Biochemist: The target is toxin ParE from Termititenax aidoneus: MPADIYRLRIMPQAAEDLDNIFAYISNNLHNPQAAGQLMADIEAAFMTLKNIPYAYPSCSNEYLQKKNYRKLIIKNYMAFYIIQEETKSTLVMRVLYSRRDYEQLL

The starting antibody Fv, numbered sequentially along its heavy (HC) and light (LC) chains, is: VH: QVQLQESGPGLVKPSQTLSLTCTVSGGSLSARWWNYSWIRQPPGKGLEWIGVIDFFGDTTYSPSLKSRVSISWDTSKNQFSLKLSSVTPADTAVYYCARLEFDEDGITVAYWGQGTMVTVSS VL: QSALTQPPSVSGTPGQSVTISCAGANNNDVIWNSVSWYQQLPGTAPKLMIYKVSERPSGIPDRFSGSKSGNTASLTISGLQAEDEADYYCASSDDDDRIVFGTGTKLTVL

The two are predicted to dock like this:
Amino acid sequence: MPADIYRLRIMPQAAEDLDNIFAYISNNLHNPQAAGQLMADIEAAFMTLKNIPYAYPSCSNEYLQKKNYRKLIIKNYMAFYIIQEETKSTLVMRVLYSRRDYEQLL
Amino acid sequence: QVQLQESGPGLVKPSQTLSLTCTVSGGSLSARWWNYSWIRQPPGKGLEWIGVIDFFGDTTYSPSLKSRVSISWDTSKNQFSLKLSSVTPADTAVYYCARLEFDEDGITVAYWGQGTMVTVSS
Amino acid sequence: QSALTQPPSVSGTPGQSVTISCAGANNNDVIWNSVSWYQQLPGTAPKLMIYKVSERPSGIPDRFSGSKSGNTASLTISGLQAEDEADYYCASSDDDDRIVFGTGTKLTVL
Repeated sequence: MPADIYRLRIMPQAAEDLDNIFAYISNNLHNPQAAGQLMADIEAAFMTLKNIPYAYPSCSNEYLQKKNYRKLIIKNYMAFYIIQEETKSTLVMRVLYSRRDYEQLL
Repeated sequence: QVQLQESGPGLVKPSQTLSLTCTVSGGSLSARWWNYSWIRQPPGKGLEWIGVIDFFGDTTYSPSLKSRVSISWDTSKNQFSLKLSSVTPADTAVYYCARLEFDEDGITVAYWGQGTMVTVSS
Repeated sequence: QSALTQPPSVSGTPGQSVTISCAGANNNDVIWNSVSWYQQLPGTAPKLMIYKVSERPSGIPDRFSGSKSGNTASLTISGLQAEDEADYYCASSDDDDRIVFGTGTKLTVL
């Protein structure tokens, strides 16, 4: 069968989330090496969204399940994404600290 | 606020390679989480999309330019570049770099550089 | 993708409304739910005025509005002002993230 490779689309708010996370760890926690490593881990995880986007679970919250949100955990962060089959795209909607009350942000 | 600034030679001789750099400021090393494009506009003519580079460094190019164009990242400098080989006077244009933003259906060219004029002439 | 077709020019007087069309040509794989509009003042870079057919970025006055029907998008500028005199381009993308621009329209405010 042809490979089903999905186009990764990082929504503006998710891109801003990533920039803020990098800046926080690098500048506020004074640890640019850890910030760089986290970004590399996120990059590797996002590659799986291009290849096997269904491998990660749907969100357990009923509101988010009805919106077809899925989550991918990277260390202490969660990436929330949606799969669009009609365009073969995965849309990363947010990247948030895992202990945050993220339902209000989605 | 994100800013984009094109740089490179304003004059290139025919058959040479046009090489431009876009510096992205107002962001961190992770600023490449966005997609970026090169777009050009010949004098007195319309806008022509050249190509895009995504988060992973993967590129998509205009079919009419695909054989002559490459776009690449330099993450250490928050820069991406355009190389267009075998130029002719038809490649004379203002060249813009730009940051793209997605919506759930497609793409918008959200931020534009100021543009740099490149003339291809003997 | 062929360029999207726009009228070469439109004109209006201050206070009037004008509409600029943007239509798909043959081989149209354009995502019409994501049409954007750009204003280019003389000697400057284009500026985003409308995205997602009808959404305005912060700072864009509500006299700029957008719509679509079938394979045509429209930009309407109401309450024309002299400062609106510019070139206007529509754009959209296909499902391979390729961007296609319209042919451009020169708006003259008389």

Structural biologist: All structures and binding outcomes here are predictions, with no measurements behind them.

Biochemist: Is HC F102M with HC D105I expected to enhance or reduce affinity?

Structural biologist: Neither is expected, so the starting Fv remains the working design. In CDR-H3, methionine rests against target R9 as phenylalanine does, while isoleucine gives up a backbone hydrogen bond to R9. The bond from HC E104 to target Q84 also goes, though HC W33 gains contacts.

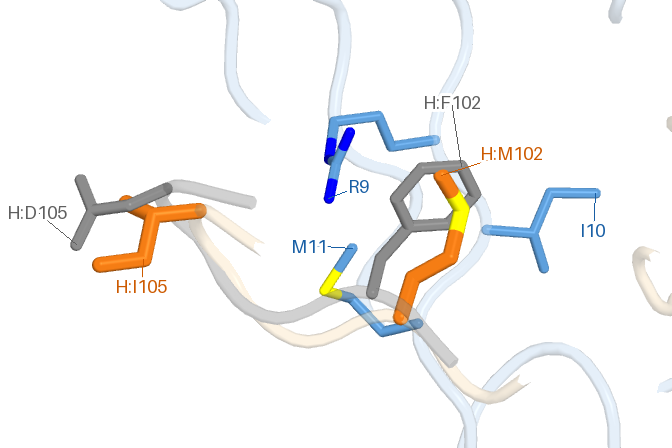
HC F102M and HC D105I near target R9, I10 and M11, with old side chains gray, new ones orange and target residues blue. Dashes in these pictures mark polar contacts in a single prediction; the text follows the consensus of the predictions, so the two can differ.

Biochemist: Any binding benefit from HC R32K?

Structural biologist: No predicted benefit and no harm, so arginine stays. Either side chain forms a salt bridge from CDR-H1 to target E43, suggesting that a positive charge suffices in this background.

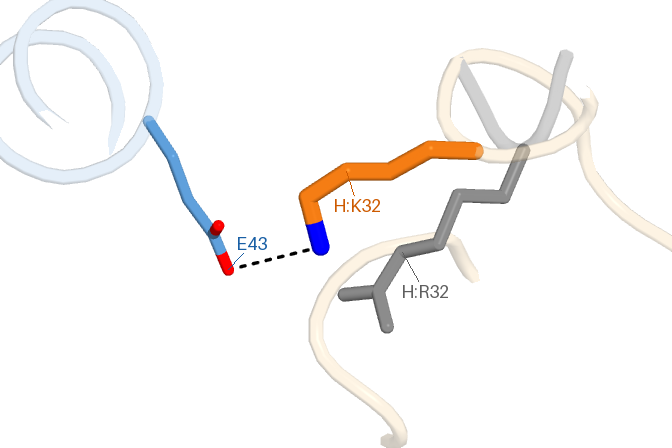
HC R32K beside target E43.

Biochemist: Should HC L29Y with HC F102L go into affinity maturation?

Structural biologist: Optional; modelled binding seems unaffected, and neither is kept. The larger tyrosine in CDR-H1 retains contact with target F22 and reaches M39, while HC L102 still lies against target R9. The bond to target Q84 is lost.

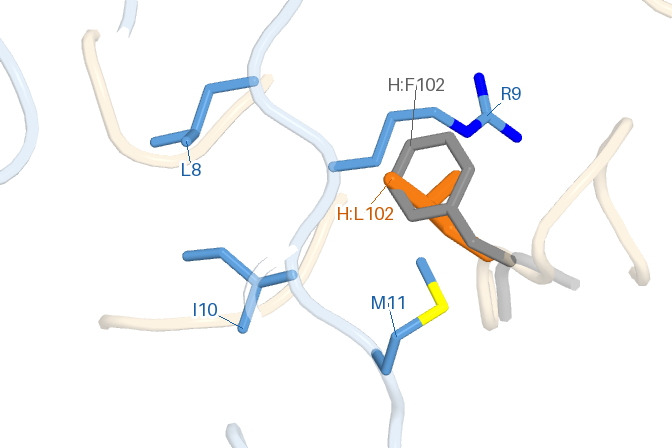
HC F102L with target L8, R9, I10 and M11.

Biochemist: How do HC W33T and HC F56K alter recognition of the target?

Structural biologist: Predicted recognition worsens sharply, and the candidate cannot be placed reliably. In the working design, HC W33 covers target A15, L18, D19, M39 and I42, while HC F56 in CDR-H2 meets target L8, E43, F46, M47 and K50. Small or charged replacements probably suit these largely hydrophobic patches poorly, but their effects can't be separated here.

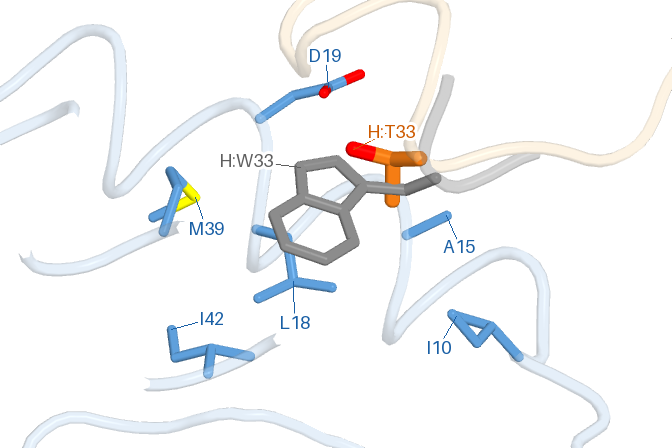
HC W33T laid onto the working design's pose, near target A15, L18, D19, M39 and I42.

Biochemist: Would you expect HC D103A with HC E104T to raise or lower affinity?

Structural biologist: Computed affinity stays about level, so the working design stands. Alanine grazes target M11, where aspartate grazes both R9 and M11. Threonine adds contact with target L91 and keeps the backbone hydrogen bond to Q84, which evidently doesn't require glutamate.

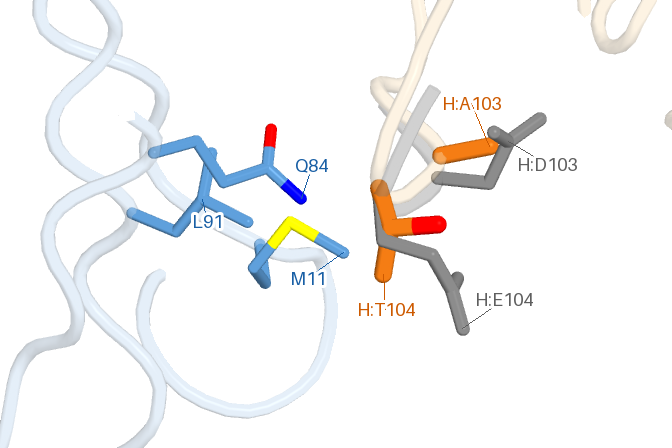
HC E104T and HC D103A with target M11, Q84 and L91.

Biochemist: Does binding benefit from HC S28G with LC D96E?

Structural biologist: Yes, there is a predicted benefit, and both enter the working design. The contacts don't explain it. HC position 28 only brushes target D19 either way, LC position 96 in CDR-L3 loses its salt bridge to target R7, and HC S30 loses contact with target F22.

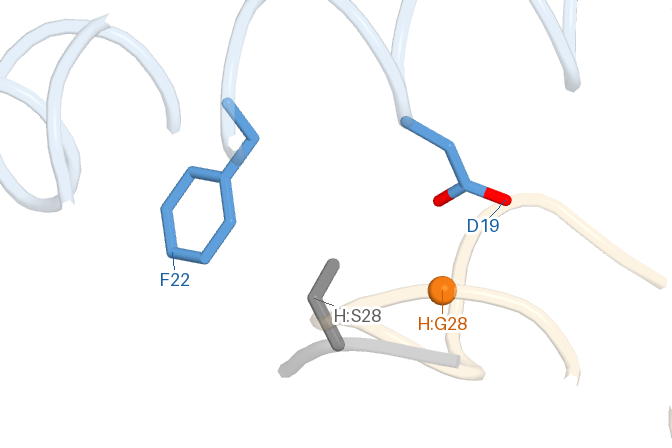
HC S28G near target D19 and F22.

Biochemist: Do HC E101M and HC D103Y belong in the maturation round?

Structural biologist: No; together they seem to undermine modelled binding. Methionine meets target P12 as glutamate does, and tyrosine only skims target M11 and P12. HC W33 loses target A15, but HC D54 gains a salt bridge to target K50, so the cause is unclear.

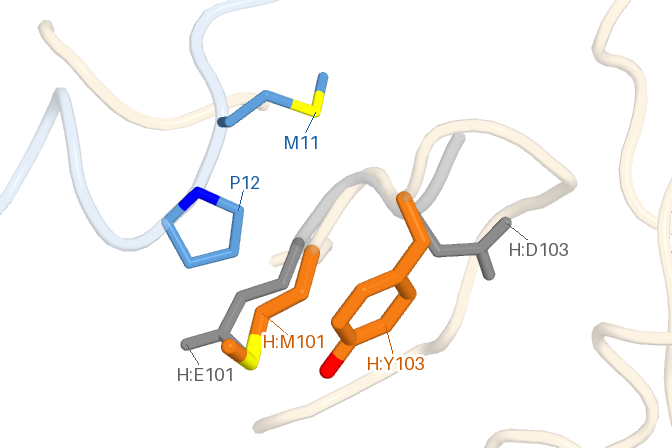
HC D103Y and HC E101M beside target M11 and P12.

Biochemist: What does HC L29Y alone do to recognition?

Structural biologist: Recognition is predicted to improve, and the change is kept. Leucine contacts target F22 and A23; tyrosine contacts F22, A35 and M39 and adds a backbone hydrogen bond to D19. The ring plausibly covers this helical surface more fully. Its earlier neutral showing comes with HC F102L and a different background, either of which could mask a gain.

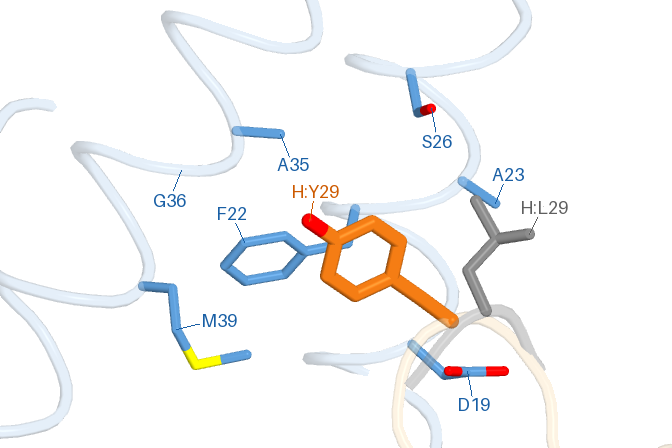
HC L29Y among target D19, F22, A23, A35 and M39.

Biochemist: Is HC F102Y expected to be affinity-enhancing or affinity-reducing?

Structural biologist: Expected to be strongly reducing. The ring still sits on target R9 and now meets M11 too. Only a hydroxyl is added, so perhaps the site lacks room for it or a partner to satisfy it.

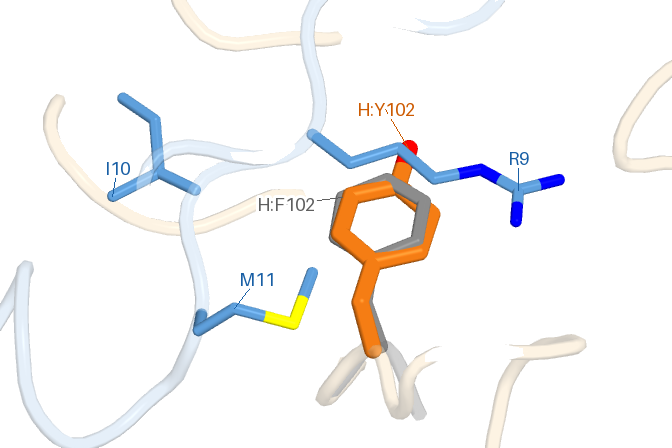
HC F102Y with target R9, I10 and M11.

Biochemist: Any gain in binding from HC W34Y?

Structural biologist: None. It's a large predicted liability. Tryptophan in CDR-H1 spans target P12 and A15, whereas tyrosine keeps only A15. Neighbouring HC W33 also loses target A15, F22 and its hydrogen bond to D19, so the larger ring may both cover the proline and brace the loop.

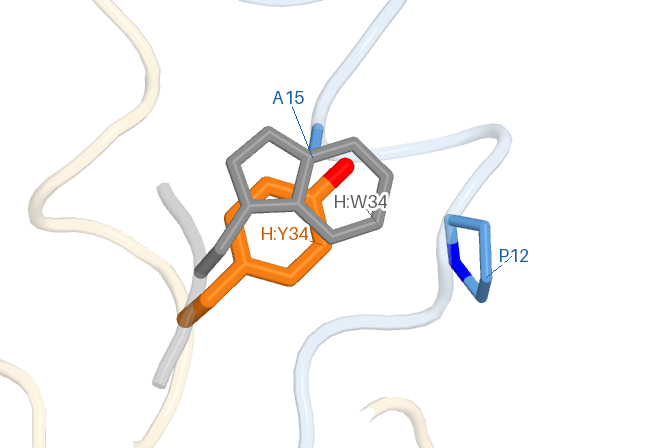
HC W34Y beside target P12 and A15.

Biochemist: Should HC D103N go forward into maturation?

Structural biologist: Not alone; it is predicted to weaken binding. The neutral amide still grazes target M11 but loses aspartate's faint contact with R9, and HC W33 loses its hydrogen bond to target D19. Lost charge is a doubtful explanation, since the earlier candidate with alanine here holds level.

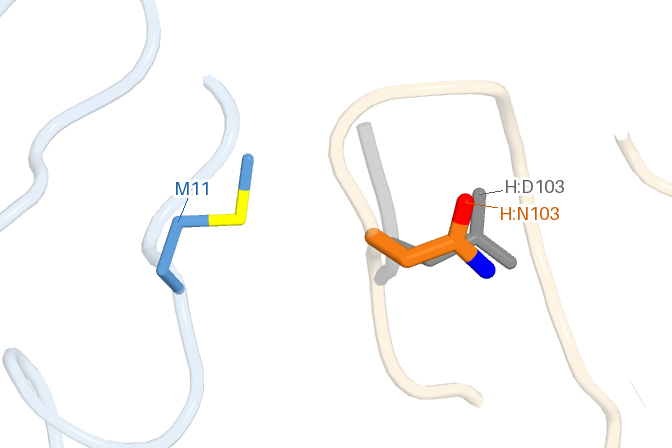
HC D103N next to target M11.

Biochemist: How does HC R32K alter recognition in the present working design?

Structural biologist: Modelled recognition worsens. The salt bridge to target E43 survives, but HC Y29 loses target M39, and HC W33 loses target F22 and its bond to D19. Lysine is tolerated in the starting Fv, so arginine may matter for supporting the loop as now arranged.

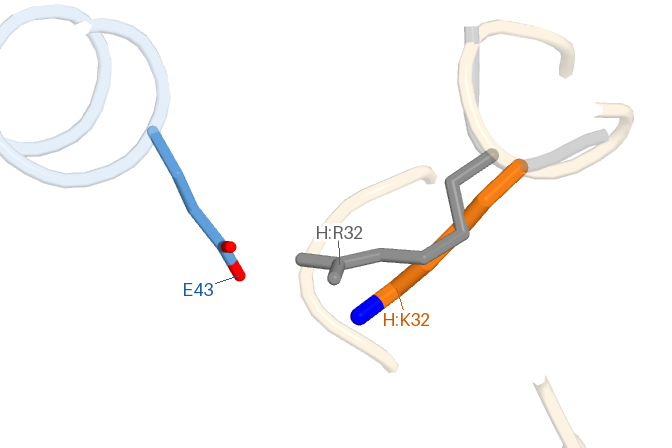
HC R32K facing target E43.

Biochemist: Are HC W34Y and HC F102Y together expected to enhance or reduce affinity?

Structural biologist: They are expected to reduce it greatly, as each does alone. HC Y102 keeps target R9, but HC Y34 lets go of target P12, and HC W33 again sheds contacts. New contacts from HC S30 to target A15 and D19 apparently can't compensate.

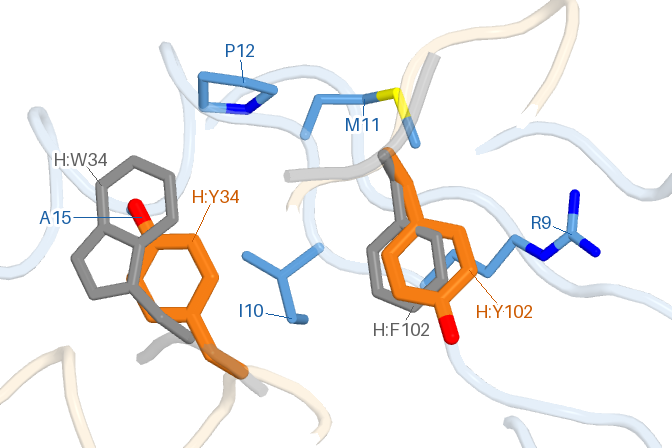
HC F102Y and HC W34Y with target R9, M11, P12 and A15.

Biochemist: Any binding benefit from HC A31I with HC D103N?

Structural biologist: Yes, a predicted benefit, and both join the working design. HC position 31 has no stable target contact before or after, and HC position 103 still only brushes target R9 and M11. However, HC Y29 trades target M39 for A23 and S26, while HC R32 picks up target M39. Since HC D103N alone does worse, isoleucine seems to make the difference, perhaps by reshaping CDR-H1.

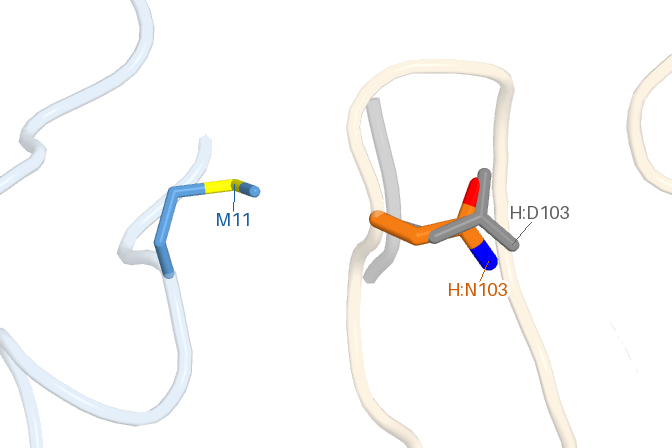
HC D103N near target M11.

Biochemist: Should the maturation round include HC F102W with LC D97L?

Structural biologist: No; the pair seems to undermine predicted binding severely. Tryptophan keeps target R9 and adds M11, but leucine forfeits aspartate's salt bridges to target R7 and R9 and makes no lasting contact. Crowding and lost charge pairing could both contribute.

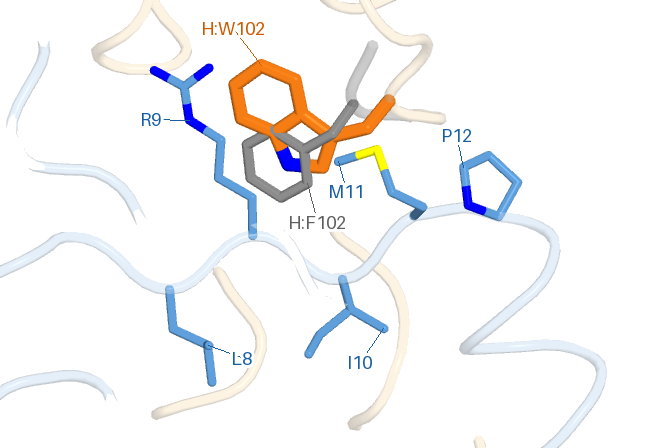
HC F102W with target L8, R9, I10, M11 and P12.

Biochemist: How does HC W33D affect the way the binder recognises ParE?

Structural biologist: Predicted recognition is far poorer, with no dependable bound arrangement. Tryptophan lies across target A15, L18, D19, F22 and M39 and hydrogen-bonds to D19. Aspartate probably leaves that patch uncovered and brings a repelling charge near target D19.

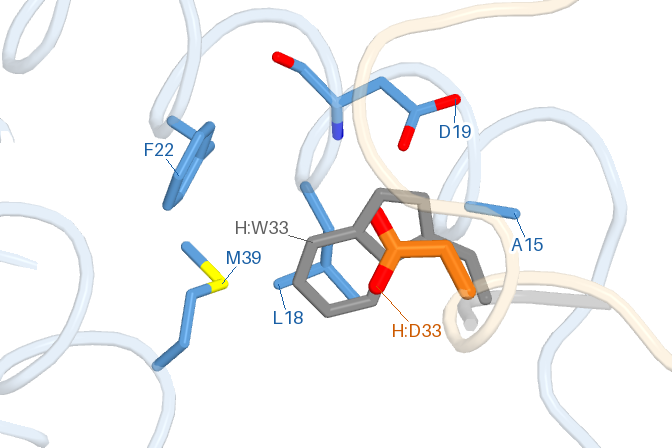
HC W33D with target A15, L18, D19, F22 and M39.

Biochemist: Is HC F56Q with LC D95Q expected to raise or lower affinity?

Structural biologist: Expected to lower it. Of phenylalanine's partners, target L8, F46, M47 and K50, glutamine keeps only M47, while LC Q95 preserves the backbone hydrogen bond to target R7. Lost hydrophobic packing is a plausible cause, though neither change appears alone.

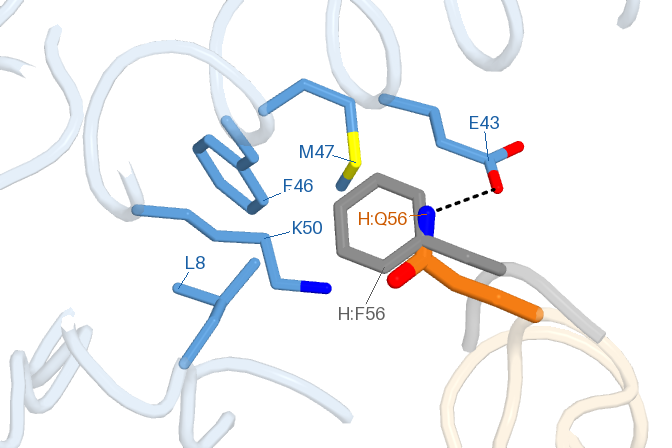
HC F56Q among target L8, E43, F46, M47 and K50.

Biochemist: Which design comes out best overall?

Structural biologist: The one carrying HC S28G, HC L29Y, HC A31I, HC D103N and LC D96E. It has a confidently modelled interface and is predicted to bind far better than the start: VH: QVQLQESGPGLVKPSQTLSLTCTVSGGGYSIRWWNYSWIRQPPGKGLEWIGVIDFFGDTTYSPSLKSRVSISWDTSKNQFSLKLSSVTPADTAVYYCARLEFNEDGITVAYWGQGTMVTVSS VL: QSALTQPPSVSGTPGQSVTISCAGANNNDVIWNSVSWYQQLPGTAPKLMIYKVSERPSGIPDRFSGSKSGNTASLTISGLQAEDEADYYCASSDDEDRIVFGTGTKLTVL

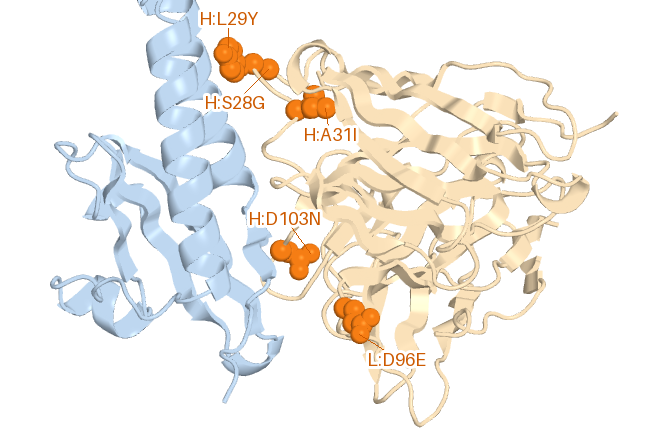
The whole final complex, with the target pale blue, the binder pale orange and side chains that differ from the start as orange spheres.

Biochemist: So what does this target want from a binder?

Structural biologist: The predictions favor aromatic side chains over its helices: HC Y29 at target F22, HC W33 around target L18 and M39, HC W34 over target P12 and A15, and HC F55 and HC F56 around target F46. Complementary charges flank them, with HC R32 pairing with target E43, HC D58 with target K50, and LC D97 with target R7 and R9. Backbone hydrogen bonds to target D19, Q84 and R7 complete the interface, and HC I31 seems to help indirectly.

Against target R9, HC position 102 seems to need a hydrophobic side chain no larger than phenylalanine: methionine and leucine are tolerated in paired changes, whereas every candidate with tyrosine or tryptophan fares much worse. The predictions also argue against shrinking either CDR-H1 tryptophan or putting lysine at HC position 32 in the improved loop and, less certainly, against making HC F56 polar or removing the charge of LC D97.